The starting design is a 122-residue nanobody directed at a Zn-ribbon domain-containing OB-fold protein from Sphingomonas daechungensis. All structures and effects on binding described here are computed, not measured.

Target sequence: MGPEQQWREALGRGEFRLQRAIASGRVFFPPRVAEPGTGDRDWEWVSASGEGVVHSVTVVNPRPPEDAYAVVLVDLAEEVRVMSNVVGVAPNQIHIGMPVRATIRGRGTNAILLFEPA

Starting design: QVQLVESGGGLVQAGASLRLSCAASGSISSVLILGVGWYRQAPGKQRELVAAINSFDDKINYADSVKGRFTISRDRAKNMVYLQMNSLKPEDTAVYYCNFRYFSSGKVYDSWGQGTQVTVSS

The two are predicted to dock like this:
């Protein structure tokens, strides 16, 4: 079972995990077989704090009847960047530097990692 | 980067059911999937929405012509999207295309499959 499937199964149990290379101590995301830049295959799962700040916001305006939604890049406390959305607020209330916390919507095979205002 | 393969089309009589499947592969883990859907195109017509799911809130939008007869669903872990088509009518005859809308490198992209033919005889 590869790292991506392991990560998705943990998410399905309500667990947000990140990989940390043993030698360097660097955290990395998205799930990979080896640490980016080094190729080091000796890594471990760690629990993500879920704490981050919005790095960038893009508002997507689909054709009606679909509503507008945001795409954000979030800088996590662990020094990795995650693409997602901030829920619980309107897209125009999301701004760069906004503190956010990870939240997992759903369980099982349809779980998705999102963020909410912290 | 995202590759899609549709299956499940065919020739059926009016009133029958079909289930379409769409398998996504490629660099899915390096992009953010914004939405998934099914579109269709009959000869001489423009491609039209059939059903779509927003990836963030799971809101589903159906074309009025298929409401109550078609059901879209997905499995995120398997990167699969399905369309259950019940009570098929001749006017449902079209090539059906799977769509994944995704965000990569600051831009929104659409990926499409090659399509699967559905033909409903009267």
């Amino acid at each position: 079972m590869g790292p991506e499937q392991q990560w998705r199964e943990a998410l399905g149990r309500g667990e947000f995990r990140l990989q940390r290379a043993i030698a360097s101590g660097r955290v990395f995301f998205p799930p990979r077989v080896a640490e980016p830049g080094t190729g080091d295959r000796d890594w471990e799962w760690v629990s993500a704090s879920g704490e981050g700040v919005v790095h960038s916001v893009t508002v997507v305006n689909p054709r009606p009847p679909e509503d507008a939604y945001a795409v954000v890049l979030v800088d996590l406390a662990e020094e990795v960047r995650v693409m997602s959305n901030v829920v619980g607020v309107a897209p125009n209330q999301i701004h760069i530097g906004m503190p956010v916390r990870a939240t997992i919507r759903g369980r099982g095979t349809n779980a998705i990692l999102l963020f909410e205002p912290a | 980067q995202v590759q899609l393969v549709e299956s499940g089309g065919g020739l059926v009589q009016a009133g029958a059911s079909l289930r379409l499947s769409c398998a996504a592969s490629g660099s899915i883990s390096s992009v953010l999937i914004l939405g998934v859907g099914w579109y269709r195109q009959a000869p001489g017509k423009q491609r039209e929405l059939v059903a779509a799911i927003n990836s963030f809130d799971d809101k589903i939008n159906y074309a009025d012509s298929v409401k109550g007869r078609f059901t879209i669903s997905r499995d995120r872990a398997k990167n699969m999207v399905y369309l259950q088509m019940n009570s098929l009518k001749p006017e449902d005859t079209a090539v059906y295309y799977c769509n994944f809308r995704y965000f990569s490198s600051g831009k929104v992209y659409d990926s499409w499959g090659q399509g699967t033919q559905v033909t409903v005889s009267s």

Numbering is sequential along each chain, with no antibody scheme. The binder's Leu32 and Leu34 (CDR1), Phe56 (CDR2), and Phe103 and Val108 (CDR3) cover a largely hydrophobic strand surface that includes target Thr58, Val60, Tyr69, Val71, Met83 and Leu114. Binder framework residues Arg74, Arg76 and Ala77 hydrogen-bond to the target loop at Thr109 and Asn110. Each variant is built on and compared with the reference, the best design so far.

## Variant 1: Leu32 and Phe103

The binder receives tyrosine in place of Leu32 and aspartate in place of Phe103. Both original residues rest on target Val71 and Met83. The variant is predicted to bind far worse. It has no reliable placement, plausibly because a bulky ring and a charge are poorly suited to this nonpolar patch.

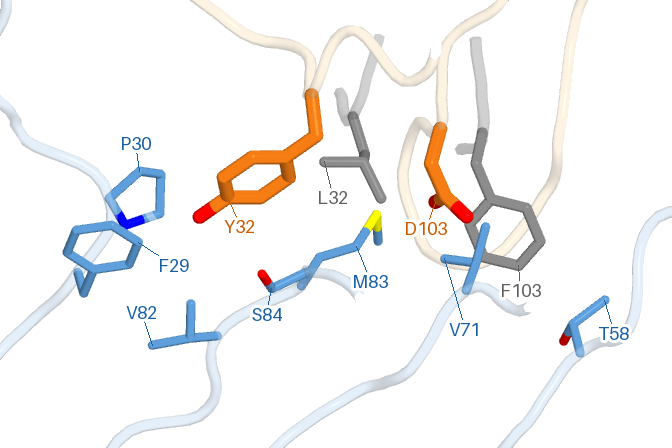
Tyrosine in place of Leu32 and aspartate in place of Phe103 near target Thr58, Val71 and Met83, with old side chains gray, new ones orange and target residues blue. Throughout, dashed lines are the polar contacts of just the one model drawn; some don't hold up in repeat predictions, and the text doesn't count them.

## Variant 2: Leu34 and Phe103

This variant has phenylalanine in place of Leu34, which contacts target Tyr69 and Val71, and tyrosine in place of Phe103, which contacts target Thr58, Val71 and Met83. Its modelled hold on the target is looser. No dependable arrangement emerges, and the added bulk, the added hydroxyl or both could be responsible.

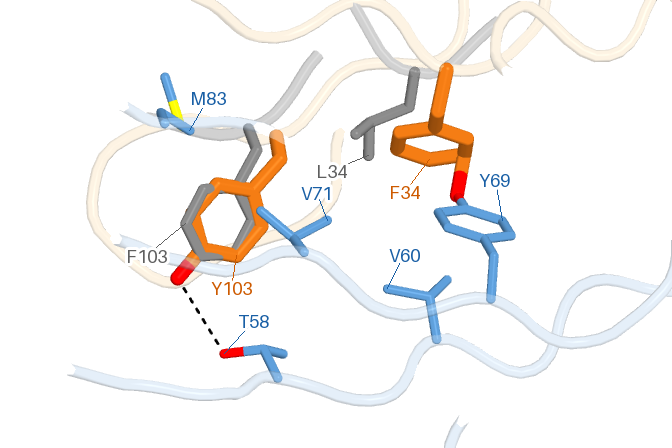
Phenylalanine in place of Leu34 and tyrosine in place of Phe103, with target Tyr69, Val71 and Met83.

## Variant 3: Ile60

The replacement is threonine in place of Ile60, a CDR2 residue with no persistent target contact. The variant is expected to gain affinity and becomes the reference. Thr60 also stays off the target, while binder Phe103 gains target Val60 and binder Lys59 loses a salt bridge to target Asp67. The benefit is presumably indirect.

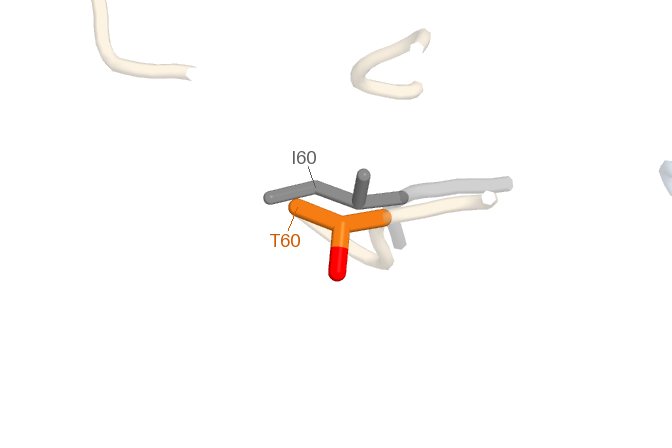
Threonine in place of Ile60, with no target residue near enough to draw.

## Variant 4: Phe103 and Asp110

CDR3 takes lysine in place of Phe103, which lies against target Thr58, Val60 and Val71, and tyrosine in place of Asp110, which pairs with target Arg63. The computed consequence for complex formation is a large loss. The binder cannot be placed with confidence, probably because it gives up both nonpolar packing and a salt bridge.

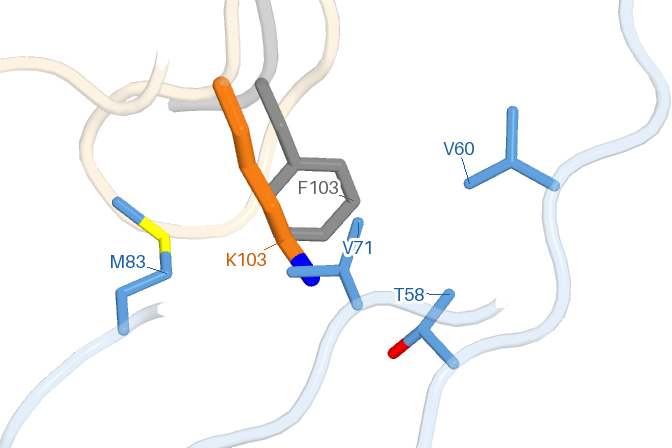
Lysine in place of Phe103, laid onto the earlier design's pose beside target Thr58, Val60, Val71 and Met83.

## Variant 5: Leu34, Ser105 and Asp110

The binder has isoleucine in place of Leu34, aspartate in place of Ser105 and glutamate in place of Asp110. In the reference, Leu34 contacts target Tyr69, Ser105 has no lasting partner, and Asp110 pairs with target Arg63. Predicted binding is better, and all three replacements are carried forward.

Ile34 reaches target Val60, Tyr69 and Val71, Glu110 keeps the salt bridge, and Asp105 remains free. Binder Phe56 also adds target Val71 and Ser84, which binder Leu32 gives up. The branched isoleucine may fit the strands better, although its contribution is not isolated.

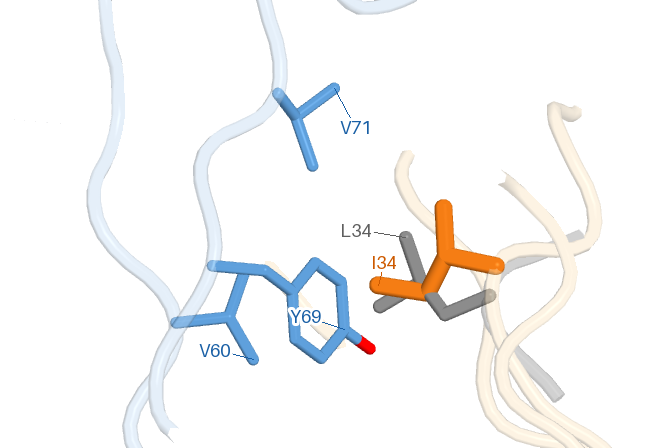
Isoleucine in place of Leu34, with target Val60, Tyr69 and Val71.

## Variant 6: Ser29 and Arg101

Tyrosine stands in place of both Ser29, which grazes target Glu4, and Arg101. That CDR3 arginine pairs with target Glu66 and hydrogen-bonds to target Tyr69, though it lies near the like-charged target Arg63. The predicted hold is much looser. No convincing pose remains, suggesting that the arginine's polar contacts may outweigh that repulsion, although Tyr29 could also contribute.

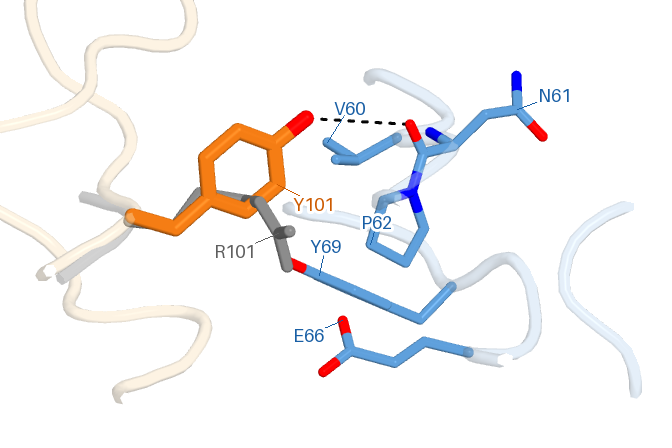
Tyrosine in place of Arg101, with target Pro62, Glu66 and Tyr69.

## Variant 7: Phe56

The single replacement is leucine in place of Phe56, which contacts target Tyr69, Val71, Ser84, Asn85 and Leu114 and makes a backbone hydrogen bond to target Arg105. A large loss of affinity is expected. The variant has no well-defined placement, and leucine probably cannot fill the broad site that the ring occupies.

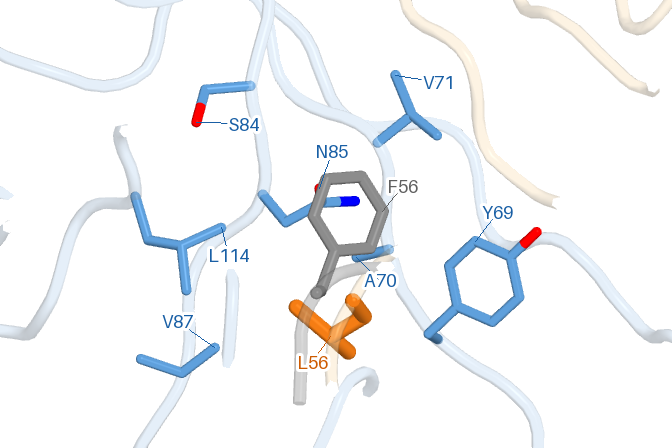
Leucine in place of Phe56, with target Tyr69, Val71, Asn85 and Leu114.

## Variant 8: Leu32

CDR1 takes phenylalanine in place of Leu32, which now rests on target Met83. The modelled result for complex formation is a large loss. The new contacts cannot be reliably assigned, but since both side chains are hydrophobic, size or shape is the likely problem.

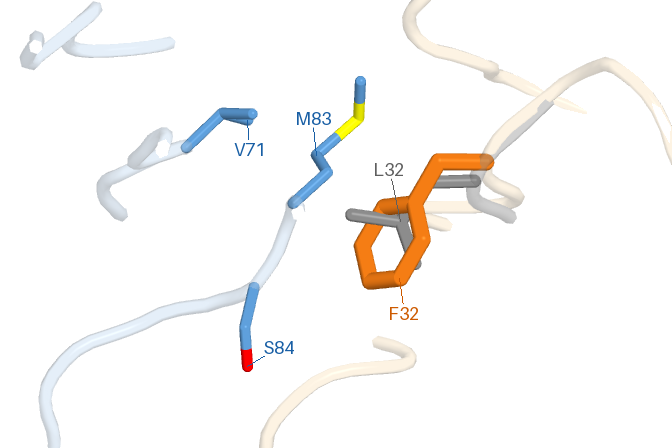
Phenylalanine in place of Leu32, with target Val71, Met83 and Ser84.

## Variant 9: Val31 and Gly35

This variant has isoleucine in place of Val31 and serine in place of Gly35, residues that only brush target Met83 and Tyr69, respectively. It is predicted to bind far worse. Ile31 still brushes target Met83 and Ser35 just reaches target Glu66, while binder Ile34 and Phe56 lose some packing. Added bulk may shift CDR1, but the contacts do not explain so large a drop.

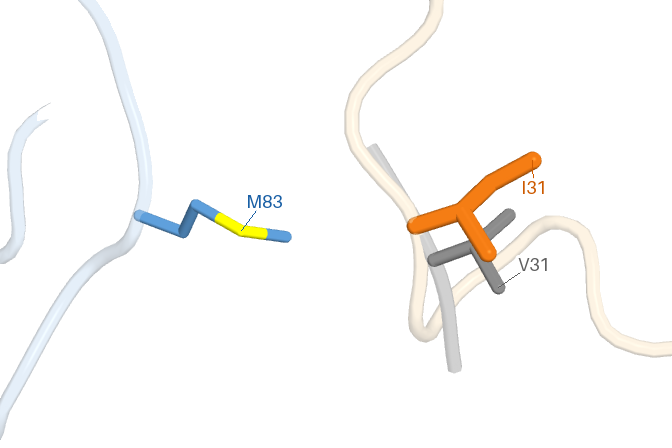
Isoleucine in place of Val31, with target Met83.

## Variant 10: Phe56, Asn61 and Gly106

Leucine in place of Phe56 comes with aspartate in place of Asn61 and serine in place of Gly106. The original ring fills the site beside target Tyr69, Asn61 contacts target Pro65 and Glu66, and Gly106 grazes target Thr58. The computed hold is looser.

Leu56 keeps target Tyr69 and Asn85 but loses Val71, Ser84 and Leu114, and neither Asp61 nor Ser106 makes a lasting contact. The reduced packing probably outweighs a new salt bridge between binder Asp58 and target Arg105.

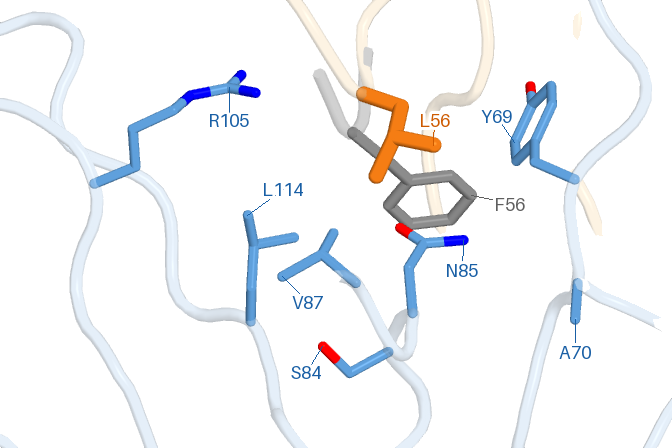
Leucine in place of Phe56, with target Tyr69, Asn85, Arg105 and Leu114.

## Variant 11: Ser55

CDR2 takes aspartate in place of Ser55, which lightly touches target Ile112. The variant is expected to lose affinity. Asp55 keeps that marginal contact, while binder Ile34 loses target Val60 and Val71 and binder Tyr39 loses a hydrogen bond to target Arg63. An unpaired charge beside a nonpolar side chain is a plausible cost.

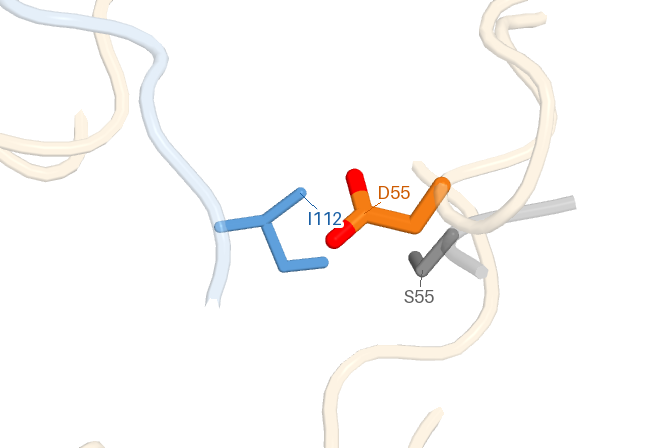
Aspartate in place of Ser55, with target Ile112.

## Variant 12: Asn54 and Phe56

The binder has aspartate in place of Asn54, which grazes target Tyr69, and tryptophan in place of Phe56, which spans target Tyr69, Asn85 and Leu114. The predicted consequence for complex formation is a large loss. No trustworthy pose results, perhaps because the indole is too large or the neighboring charge is unwelcome.

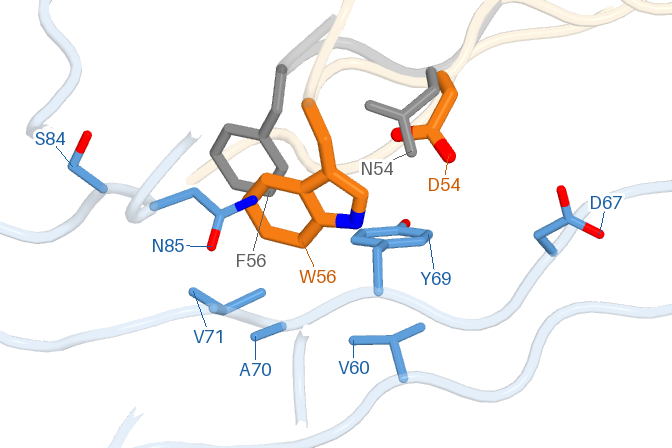
Aspartate in place of Asn54 and tryptophan in place of Phe56, laid onto the earlier design's pose beside target Asp67, Tyr69 and Asn85.

## Variant 13: Ala52 and Phe56

Threonine in place of Ala52, which just reaches target Glu66, accompanies leucine in place of Phe56, the ring beside target Tyr69 and Leu114. Modelled binding is worse. Thr52 adds no firm contact, and Leu56 again packs against only target Tyr69 and Asn85. Its backbone hydrogen bond survives, pointing to side-chain packing as the likely deficit.

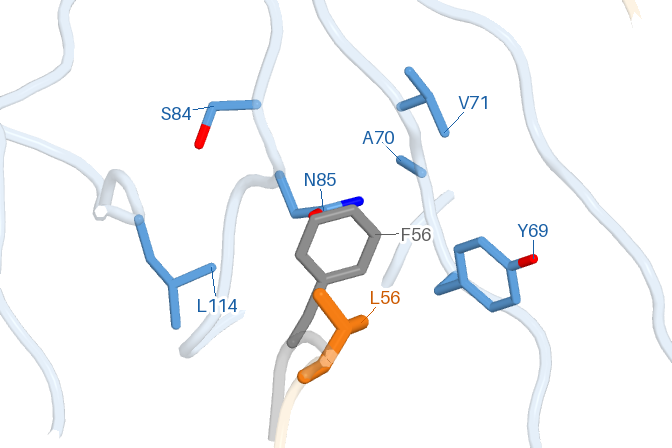
Leucine in place of Phe56, with target Tyr69, Val71, Ser84 and Asn85.

## Variant 14: Gly35, Phe56 and Phe103

This variant has tyrosine in place of both Gly35 and Phe56, and tryptophan in place of Phe103. Gly35 grazes target Tyr69, while the two phenylalanines share target Val71 and reach target Leu114 and Met83, respectively. The predicted hold is looser.

Tyr35 gains target Glu66, but Tyr56 packs against only target Tyr69 and Asn85, and Trp103 loses target Met83. The larger rings appear to fit less well, though no single replacement can be blamed.

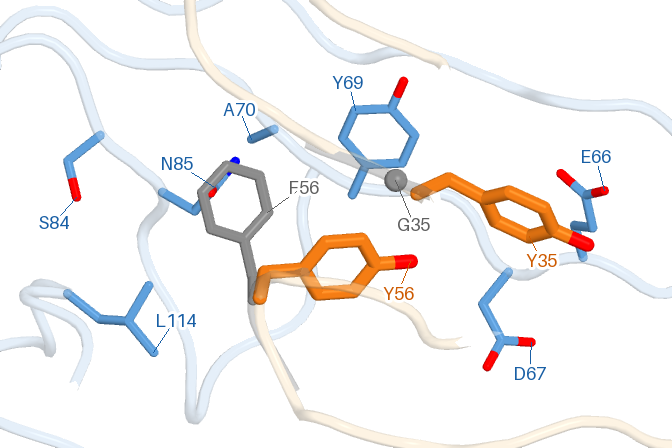
Tyrosine in place of Gly35 and Phe56, with target Glu66, Tyr69 and Asn85.

## Variant 15: Lys59

CDR2 takes tyrosine in place of Lys59, whose salt bridge to target Asp67 is present again in the current reference. The expected loss of affinity is large. No reliable placement is found. The missing positive charge may matter, but variant 3 improves without this bridge, so the ring's bulk may also be responsible.

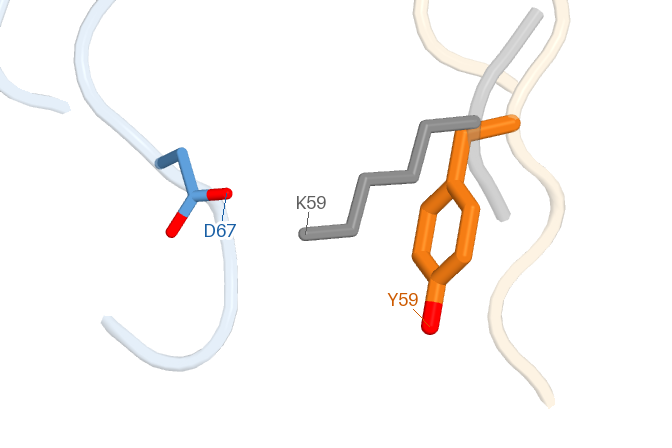
Tyrosine in place of Lys59, with target Asp67.

## Variant 16: Asn54 and Asp57

The replacements are tyrosine in place of Asn54 and glutamate in place of Asp57, residues in faint contact with target Tyr69 and Arg105, respectively. The computed result for complex formation is a loss. Tyr54 lies against target Glu66, and Glu57 approaches target Asp67. Repulsion between the latter pair is a likely contributor, although the tyrosine is not tested alone.

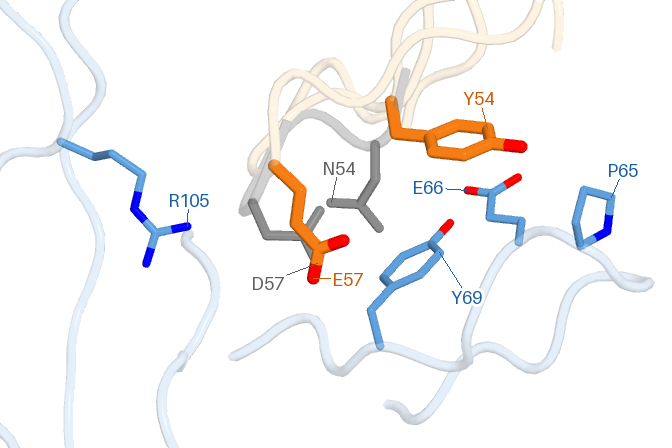
Tyrosine in place of Asn54 and glutamate in place of Asp57, with target Glu66, Tyr69 and Arg105.

## Variant 17: Ile28 and Asn54

The binder has leucine in place of Ile28, a CDR1 residue without a steady partner, and phenylalanine in place of Asn54, which grazes target Tyr69. The variant is predicted to bind better and becomes the reference.

Phe54 packs against target Tyr69 while Leu28 stays off the interface, so aromatic packing is the likelier explanation, though it is not isolated. Binder Leu32 regains target Val71 and Ser84 as binder Ile34 loses target Val60 and Val71. The same shifts occur in variants 11 and 16, so they do not explain the gain.

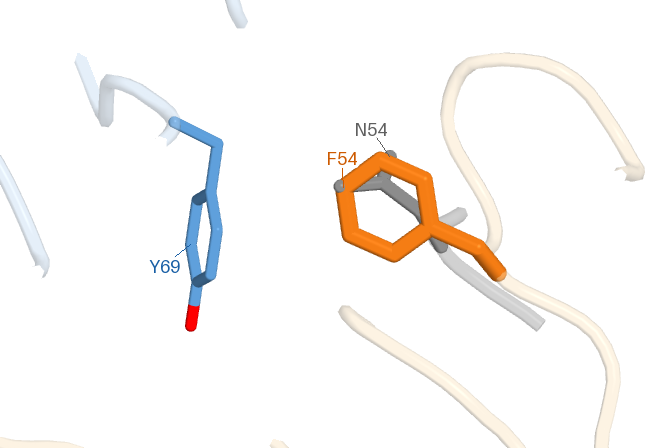
Phenylalanine in place of Asn54, with target Tyr69.

## The final design

Variant 17 is the best design overall and is predicted to bind far better than the start, with moderate confidence in its modelled interface. It carries Leu28, Ile34, Phe54, Thr60, Asp105 and Glu110.

Final sequence: QVQLVESGGGLVQAGASLRLSCAASGSLSSVLIIGVGWYRQAPGKQRELVAAIFSFDDKTNYADSVKGRFTISRDRAKNMVYLQMNSLKPEDTAVYYCNFRYFSDGKVYESWGQGTQVTVSS

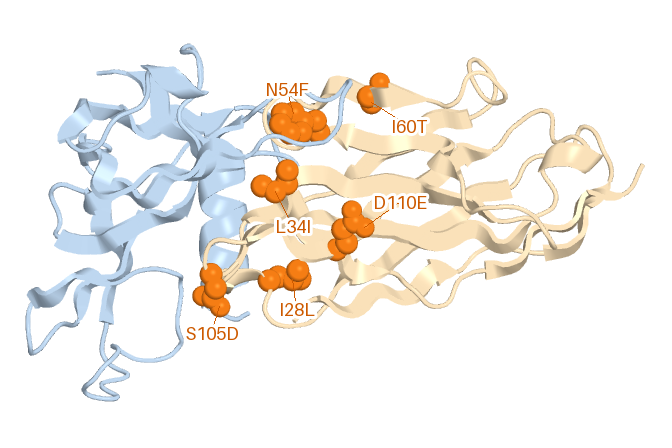
The whole final complex, with the target pale blue, the binder pale orange and side chains that differ from the start as orange spheres.

## What the target asks of a binder

The predictions favor closely sized hydrophobic side chains over the target's strands. Binder Leu32 covers target Val71, Met83 and Ser84, binder Phe103 covers target Thr58, Val71 and Met83, and binder Val108 meets target Val60. The binder's Ile34, Phe54 and Phe56 gather around target Tyr69, with Phe56 extending to target Asn85 and Leu114. Single replacements support phenylalanine over leucine at binder position 56, leucine over phenylalanine at 32, and threonine over isoleucine at the noncontacting position 60.

Around this core, the favored design keeps hydrogen bonds from binder residues 74 to 77 to target Thr109 and Asn110, and a salt bridge from binder Arg101 to target Glu66. On the binder, the predictions disfavor aspartate at 55 and tyrosine at 59. Less certainly, because the replacements come in combination, they favor keeping Gly35 and Arg101 and avoiding charge at 103, larger rings at 56 and 103, and acidic side chains that reach toward target Asp67.